# Side-chain changes in a minibinder against haloacid dehalogenase

How does a small helical protein grip a surface where nonpolar side chains, acids, bases and exposed backbone lie side by side? Covering nonpolar atoms is generally favorable, but a polar group that loses its water needs a new partner. The target, a haloacid dehalogenase from Alphaproteobacteria, poses this problem across a site made mostly of helices and loops.

Target sequence: MRLDDYDAILCDLDGCLISGTTVLPGAKDVLDAAGERLVILSNNSTDTPETLSCRLQAMELRVPPERIVLAGTAALDHLVAFPDARICLYGSEVLRDYAQELGLTLTRAAPTHVVLTRDETYGYAQLRETLGLIASGAQLVVANPDVSHPGPDGTPVPETGSLLSAILSVHPELPYVIIGKPEPGLYRNALTRFKDGVGRVLAIGDNPRTDAEGAARLGFDFALVGPDTGIWRGLERFLRERAG

Starting binder, 68 residues: MSEEELRRALRRIFDRLFEEYVGGRRLPHRERVFEAMFRGYIAGRGRSIAEFVRRVKRYLERLRRRRR

The predicted pose of the binder on its target:
């Protein structure tokens, strides 16, 4: 198998192309080799494709917003199809601005939906508010299931899934919708970036539970990479066969 | 009808409604909005064309009101 044999490459960001503000080995080479076939597919629920594209450009990685698909913005996009939705959003100011640009109705008063994303301000008061909104009938939409990621010093940084776990500790049987990986919807969203239907898809990621499982559910080929191996080593078989 | 044929048909409807309601204004997230509406249709939330049209009209009317 060669990288050129794939019509679409769905690549995770953190742990694959970057770690924090550090570009990982091979990231530029993979971006150059894949070109427009590469779409970043990430459970990030703090950025928009636009803010992330700007951050990547500051790191000398050039990926246009139309080649970036994120769980946070996808969760908000999902609600566009509910024209009567009234949304309580727990998330970044960036995502709040995005929701307003979409024309979504943001409110804390009797919302129809609660959208949970990675929100650094989410504490006891927000949890109590969330439980009350759910008790009043609000439906829960969760951007991503990730519970944590490694911080700059290696200690865990809470993710959306930790906040969800706090809610589920009170309501263990609560129904909710997950937008991000491993759910197939985010992958299908990424494939819409290609004008024609795609034949062969390669998914690249560092997480066996979200990235590998999501790829498996859709029958995509999968390359497991990580900080210790770097994307270069995880893709070595695909890059070397390019010469053949 | 294939999914791609259905997408093309619903896109034509969406584009006509968009022109009617917002008059060719630039919407920076237009493709994401269309895709969200299409995915809602596929998921069974609006299996009829009439339901798809109603949902799109409601969204565009709200967008138009915010721009006044």
């Amino acid at each position: 198998m060669r990288l050129d044999d794939y019509d679409a490459i769905l690549c995770d960001l953190d742990g694959c192309l970057i770690s924090g503000t550090t570009v990982l080995p091979g990231a530029k080479d993979v971006l150059d080799a894949a070109g427009e076939r590469l779409v970043i597919l990430s459970n990030n629920s703090t950025d928009t494709p636009e803010t992330l594209s700007c951050r990547l450009q500051a790191m000398e990685l050039r990926v246009p917003p139309e080649r970036i698909v994120l769980a946070g913005t996808a969760a908000l996009d999902h609600l566009v199809a509910f024209p009567d939705a009234r949304i309580c959003l727990y998330g970044s100011e960036v995502l709040r601005d995005y929701a307003q640009e979409l024309g979504l109705t943001l409110t804390r008063a009797a919302p129809t939906h609660v959208v949970l994303t990675r929100d650094e301000t989410y504490g006891y008061a927000q949890l109590r508010e969330t439980l009350g909104l759910i008790a009043s009938g609000a439906q829960l939409v969760v951007a991503n299931p990730d519970v944590s990621h490694p911080g700059p010093d290696g200690t865990p940084v809470p993710e959306t899934g930790s906040l969800l776990s706090a809610i589920l500790s009170v309501h263990p049987e609560l129904p909710y919708v997950i937008i991000g990986k491993p759910e197939p919807g985010l992958y299908r969203n990424a494939l819409t970036r290609f004008k024609d239907g795609v034949g062969r898809v390669l998914a690249i990621g560092d997480n066996p539970r979200t990235d590998a499982e999501g790829a498996a559910r859709l029958g995509f080929d999968f390359a497991l990479v990580g900080p210790d191996t770097g994307i270069w080593r995880g893709l070595e078989r695909f890059l070397r066969e390019r010469a053949g | 009808m294939s999914e791609e044929e259905l997408r093309r048909a619903l896109r034509r409807i969406f584009d006509r409604l968009f022109e009617e309601y917002v008059g060719g204004r630039r919407l920076p997230h237009r493709e994401r909005v269309f895709e969200a509406m299409f995915r809602g249709y596929i998921a069974g939330r609006g299996r009829s064309i009439a339901e798809f049209v109603r949902r799109v009209k409601r969204y565009l009317e709200r967008l138009r009101r915010r721009r006044r």

All structures and binding effects described here are computed rather than measured. Each variant is compared with the parent, the best design so far, and its changes carry forward only if it ranks higher.

## R32D/M37V

Both changes lie in binder helix 2. R32 rests against target P49 and D77, forms a salt bridge with E50 and hydrogen-bonds to Y98, while binder M37 touches target V80. Placed in the parent, R32D/M37V shifts predicted binding unfavorably. No reliable pose emerges. An aspartate facing two acids is probably repelled, although the shorter valine may contribute.

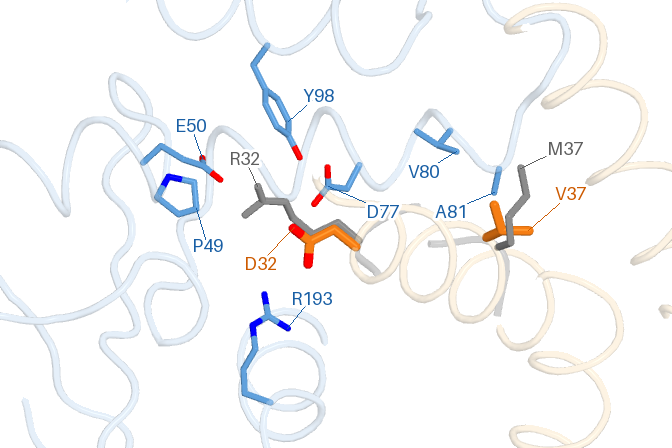
R32D/M37V overlaid on the parent's pose, with old side chains gray, new ones orange and target residues, including E50, D77, V80 and Y98, blue. In every panel, a dashed line is a polar contact in that particular model; the discussion ignores those that don't recur across predictions.

## R39E/R55P

Binder R39, in helix 2, grazes target R188 and T192; binder R55, in helix 3, lies against target P83. The variant's predicted affinity is roughly maintained, so the parent stays. The binder docks differently, and neither new residue holds a contact, which leaves little to infer about either position.

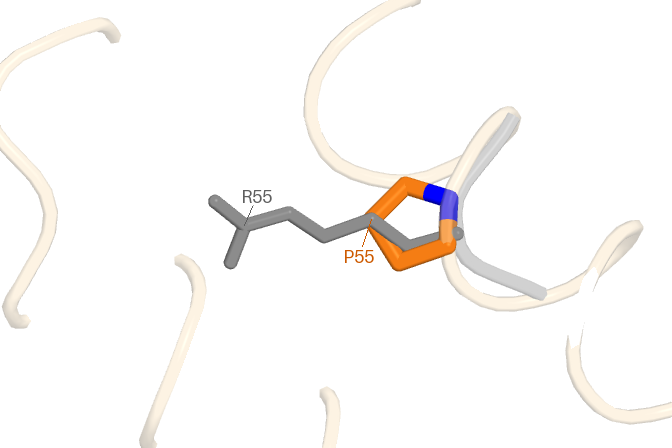
R55P, with the parent overlaid on the variant's pose and no target residue near enough to draw.

## E4D/R39F

Binder E4, in helix 1, has no lasting target contact, and R39 only brushes target R188 and T192. With E4D/R39F, binding would probably be improved, and this variant becomes the parent. F39 settles against target T192, while D4 just reaches target G197. Removing a positive charge near target R188 may help, but neither change is tested alone.

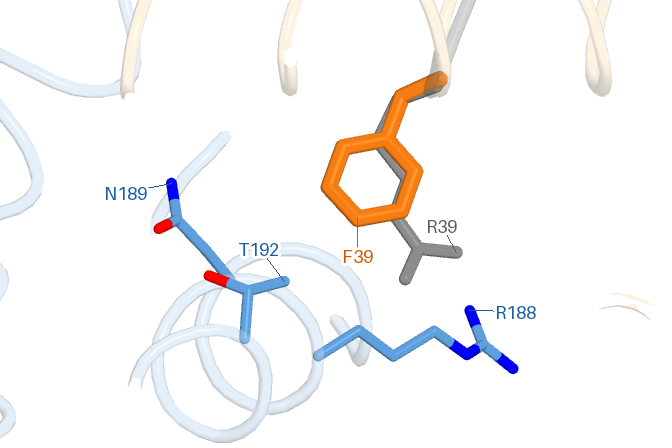
R39F beside target R188, N189 and T192.

## G40E

Binder G40, in helix 2, makes only glancing contact with target A81. Predicted affinity for the G40E variant goes up, and the change carries forward. E40 lies against target A81 and F82. Target A81 also gains packing from binder M37 and a hydrogen bond to its backbone from binder R55. Glutamate probably fills empty space and steadies the helix better than flexible glycine does.

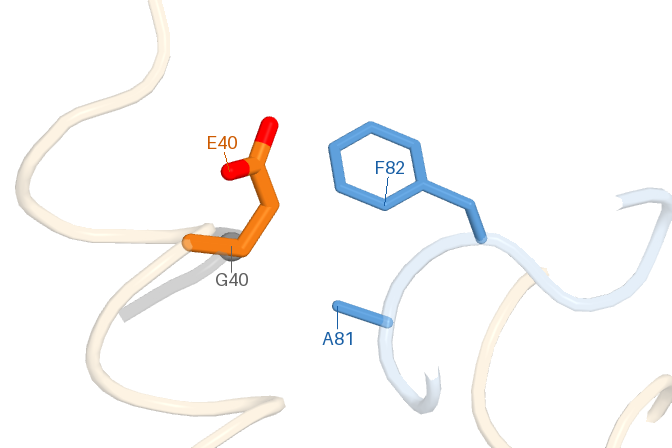
G40E beside target A81 and F82.

## E3Y

Binder E3, in helix 1, has no consistent partner on the target. In the parent, E3Y shifts predicted binding sharply for the worse. Y3 skims target T192, binder F39 gains contact with target R188, and binder R62 loses its packing against target P83. These modest rearrangements do not explain so large a drop.

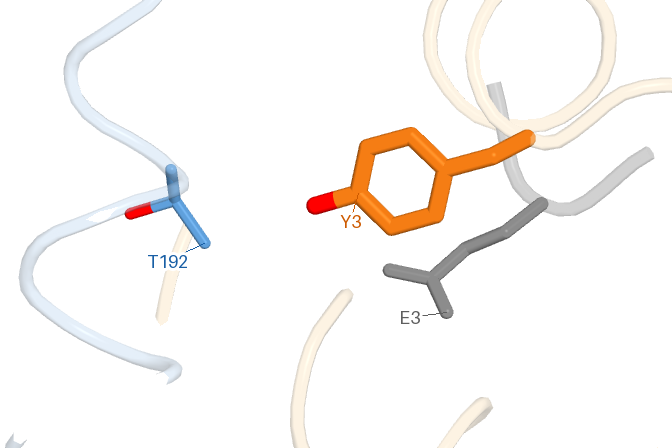
E3Y beside target T192.

## V33I/A36E

In binder helix 2, V33 rests on target V80, and A36 lightly touches target D77, V80 and A81. The variant's computed affinity decreases greatly. The binder adopts another pose in which neither new residue keeps a contact. Larger side chains may not fit here, and E36 would bring an acid close to target D77, but the two effects cannot be separated.

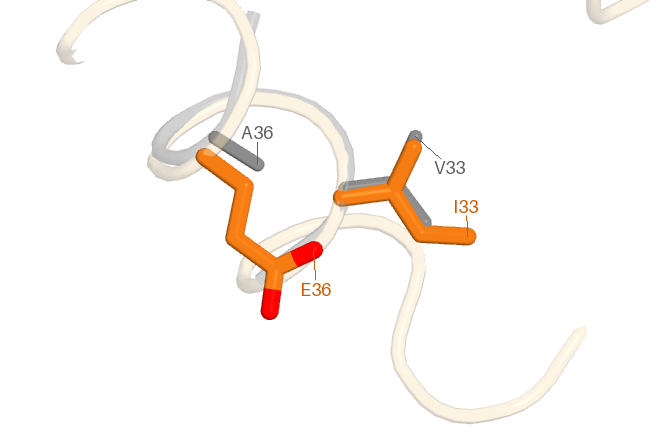
V33I/A36E, with the parent overlaid on the variant's pose and no target residue near enough to draw.

## R7E/Y59H

Binder R7, in helix 1, grazes target T192. Binder Y59, in helix 3, covers target V80 and hydrogen-bonds to the backbone of L102. With R7E/Y59H, binding is expected to be severely compromised. E7 loses touch with the target, yet H59 keeps both interactions and adds target G103, and binder E35 gains a salt bridge with target R193. The contacts do not account for the loss; either the charge reversal or the smaller ring could matter.

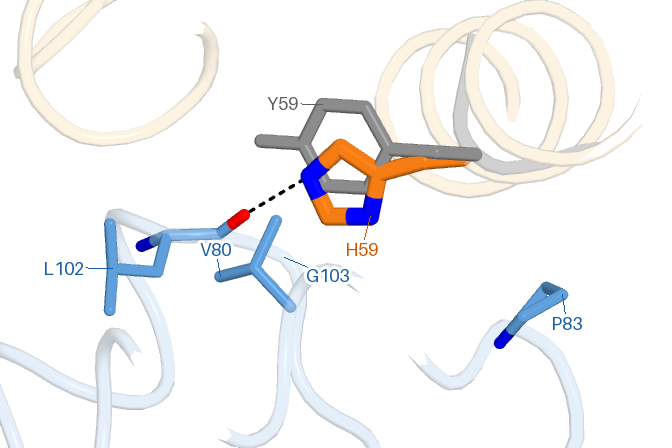
Y59H beside target V80, P83, L102 and G103.

## E40L

Binder E40 sits against target A81 and F82. Predicted affinity for the E40L variant goes down steeply. Leucine touches the same two residues, but binder R55 loses its hydrogen bond to the target A81 backbone. Packing alone seems insufficient, which suggests that position 40 suits a side chain with a polar end.

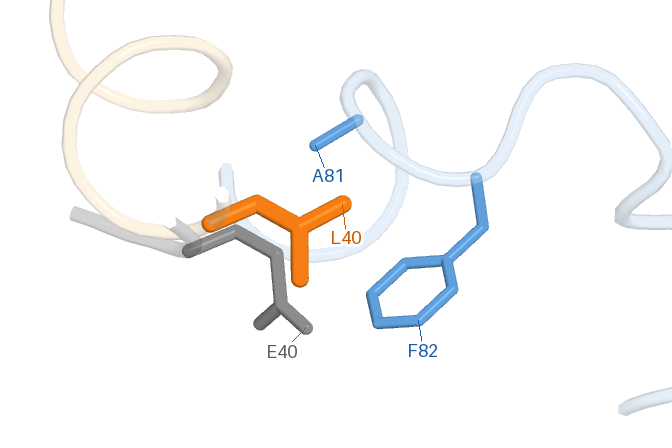
E40L beside target A81 and F82.

## R8I/R32K

Binder R8, in helix 1, holds no target contact, whereas R32 engages target P49, E50, D77 and Y98. Introduced into the parent, R8I/R32K shifts modelled binding very unfavorably. The binder cannot be placed with confidence. Lysine keeps the charge but lacks arginine's flat guanidinium group, which can serve several partners at once. That is a plausible cause, though R8I may share the blame.

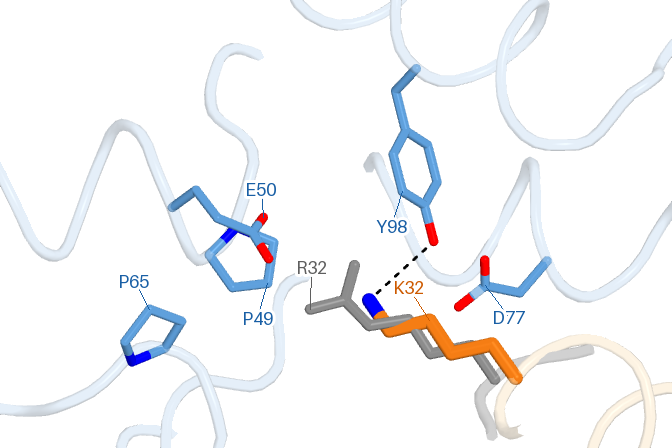
R32K with target P49, E50, P65, D77 and Y98.

## E3Y/A43E

Neither binder E3, in helix 1, nor A43, in helix 2, has a stable target contact. The variant's predicted affinity increases, making it the parent. E43 packs against target R188 and forms a salt bridge with it, while Y3 brushes target T192, F194 and K195. New hydrogen bonds join binder R7 to the target T192 backbone and binder E40 to target H78, although binder R32 leaves target P49.

E3Y alone fares badly in the same parent, so A43E makes the difference, probably through its charge pairing. Whether Y3 helps once E43 is present remains unknown.

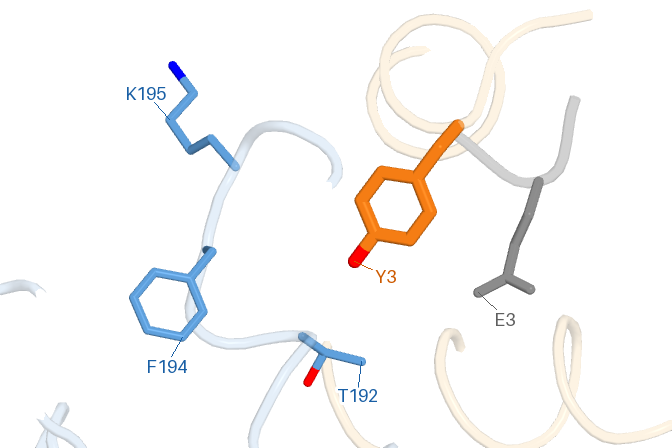
E3Y beside target T192, F194 and K195.

## R7Q/V33K

Binder R7 now hydrogen-bonds to the target T192 backbone, and binder V33 rests on target V80. If R7Q/V33K were made, predicted binding would be badly compromised. No dependable pose is found. Lysine would press a charge against a nonpolar residue, and glutamine may be too short to keep the hydrogen bond; either could be responsible.

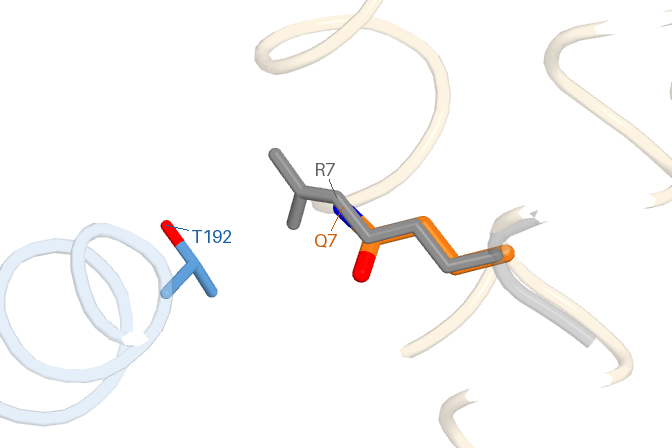
R7Q overlaid on the parent's pose, beside target T192.

## Y3E/E43P

Binder Y3 skims target T192, F194 and K195, while binder E43 pairs with target R188. Predicted affinity for this variant falls sharply. Neither new residue holds a contact. Binder R7 loses its hydrogen bond, H29 loses packing against target E101, and R32 trades target D77 for P49. Proline removes the salt bridge and probably distorts helix 2, though its effect is not isolated.

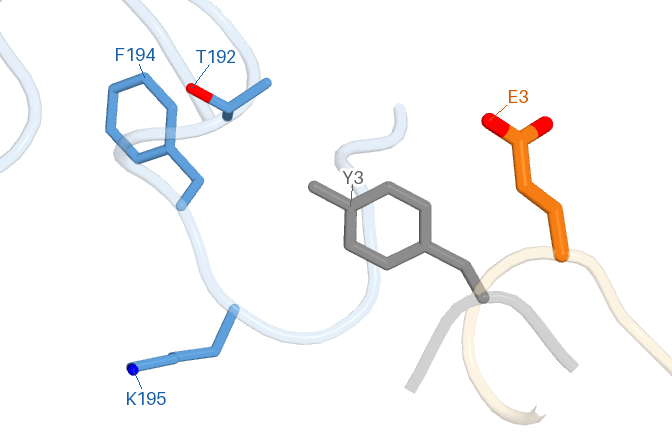
Y3E with target T192, F194 and K195.

## R58Y

Binder R58, in helix 3, lies on target P83 and forms a salt bridge with D84. Placed in the parent, R58Y shifts predicted binding unfavorably. Tyrosine contacts both target residues and hydrogen-bonds to D84. A neutral hydroxyl is apparently a poorer partner for this carboxylate than a positive charge.

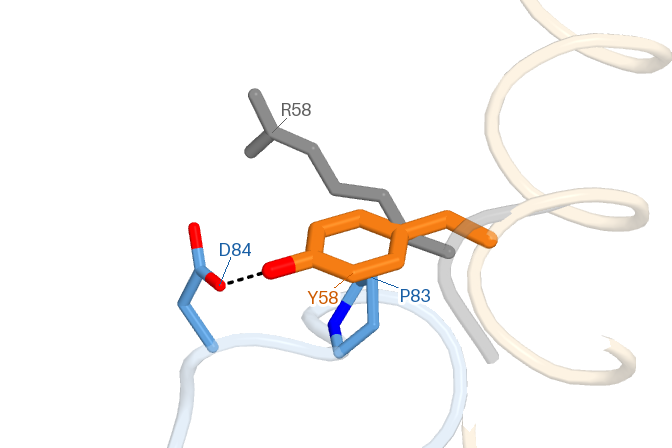
R58Y beside target P83 and D84.

## R32L/A36F

Binder R32 engages target E50, D77 and Y98, and binder A36 nestles against target D77 and V80. The variant's modelled affinity decreases greatly, and its placement is uncertain. Leucine cannot supply arginine's polar bonds, and phenylalanine probably crowds a space suited to a methyl group. This pair alone cannot apportion the loss.

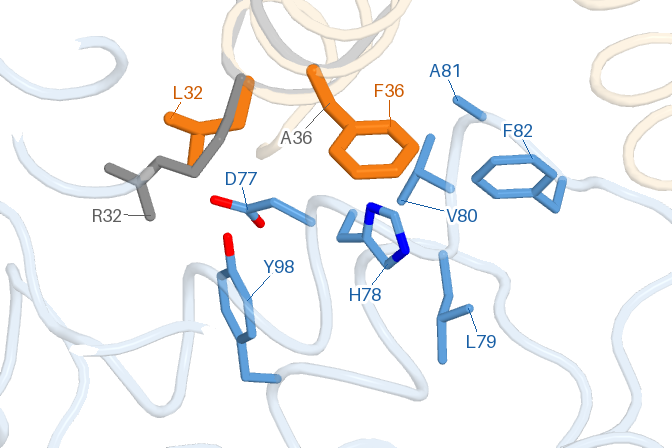
R32L/A36F overlaid on the parent's pose, near target residues including D77, V80 and Y98.

## F39V/E40N

Binder F39 covers target G185, R188 and N189; binder E40 hydrogen-bonds to target H78 and touches A81. With F39V/E40N, binding is expected to be essentially untouched, so the parent stays. V39 only grazes target N189 and T192, and N40 retains just the A81 contact. Binder R7 gains contacts with target T192 and F194, while binder R66 loses target G103. Gains may offset losses, and asparagine keeps position 40 polar.

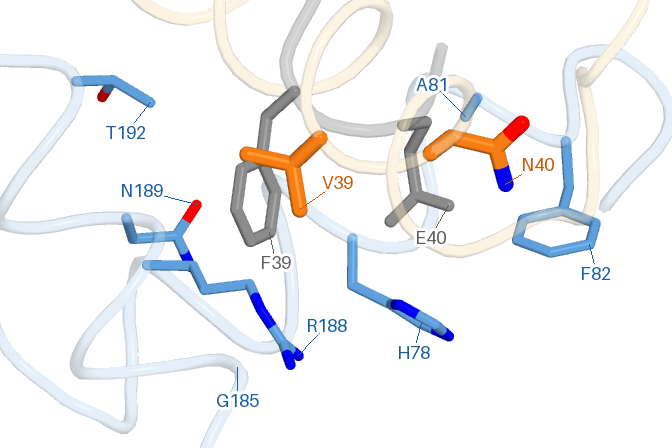
F39V/E40N among target residues including H78, A81, R188, N189 and T192.

## A36H/Y59T

Binder A36 sits against target D77 and V80, while binder Y59 contacts target V80 and the L102 backbone. Predicted affinity for this variant drops far below the parent's. No trustworthy pose results. Histidine may be too bulky at 36, threonine too short at 59, or both.

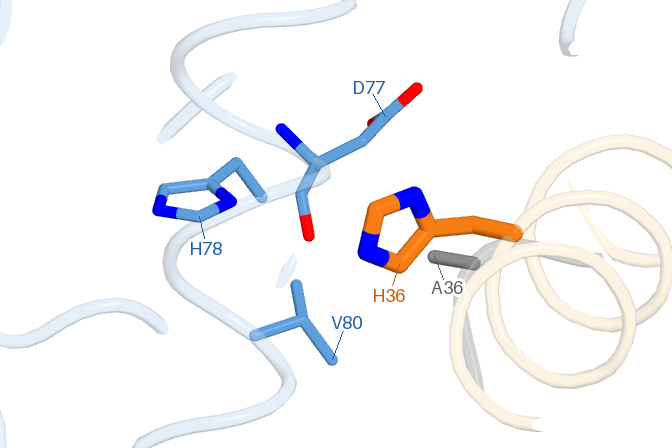
A36H with target D77, H78 and V80.

## Y3R/A36N

Binder Y3 lightly touches target T192, F194 and K195, and binder A36 abuts target D77 and V80. In the parent, Y3R/A36N shifts computed binding unfavorably. R3 forms a salt bridge with target D196 and hydrogen-bonds to the F194 backbone, and binder S2 and D4 also bond to D196. N36 bonds to the target D77 backbone but no longer packs against V80. Binder F39 loses target G185, and binder R62 loses target T105. A poorer fit around position 36 may outweigh the new bonds at the edge.

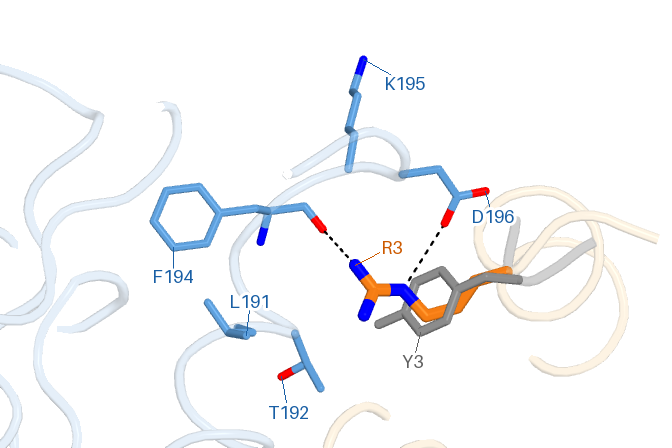
Y3R beside target L191, T192, F194, K195 and D196.

## R32L

Binder R32 forms a salt bridge with target E50, lies against D77 and Y98, and hydrogen-bonds to Y98. The R32L variant's predicted affinity decreases greatly, and no pose is well supported. This single change isolates position 32: a nonpolar side chain apparently cannot replace arginine's charge and hydrogen bonding.

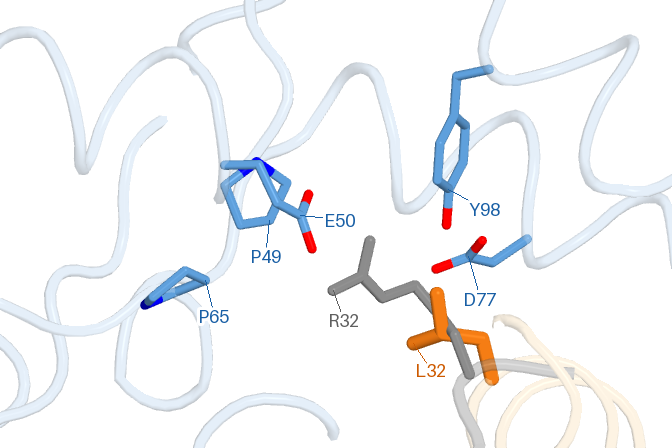
R32L with target P49, E50, P65, D77 and Y98.

## E3Y/E4D/R39F/G40E/A43E and what the target wants

The best design carries these five changes. Its predicted binding is far better than that of the starting binder, and its interface is modelled with confidence.

Final sequence: MSYDELRRALRRIFDRLFEEYVGGRRLPHRERVFEAMFFEYIEGRGRSIAEFVRRVKRYLERLRRRRR

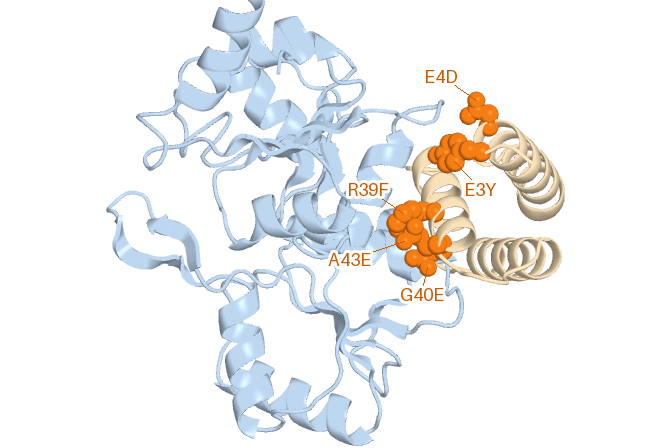
The whole final complex, with the target pale blue, the binder pale orange and the side chains that differ from the start as orange spheres.

The predictions favor an interface built on binder helix 2. Arginine at 32 serves target E50, D77 and Y98. Nonpolar V33, A36 and M37 cover target V80, with a small residue apparently preferred at 36. A polar side chain at 40 suits target H78 and A81, and glutamate at 43 pairs with target R188. Position 39 seems more tolerant.

Beyond that helix, the predictions favor a positive charge at binder 58, opposite target D84. The best design also retains Y59 against target V80 and the L102 backbone. Binder H29, R62 and R66 add contacts but are never varied.

The predictions argue against replacing R32 or putting leucine at 40. Less directly, since these changes come in pairs, they disfavor enlarging V33 or A36, shrinking Y59, replacing R7 and placing proline at 43. Extra bonds near the binder's N terminus do not by themselves ensure better predicted binding.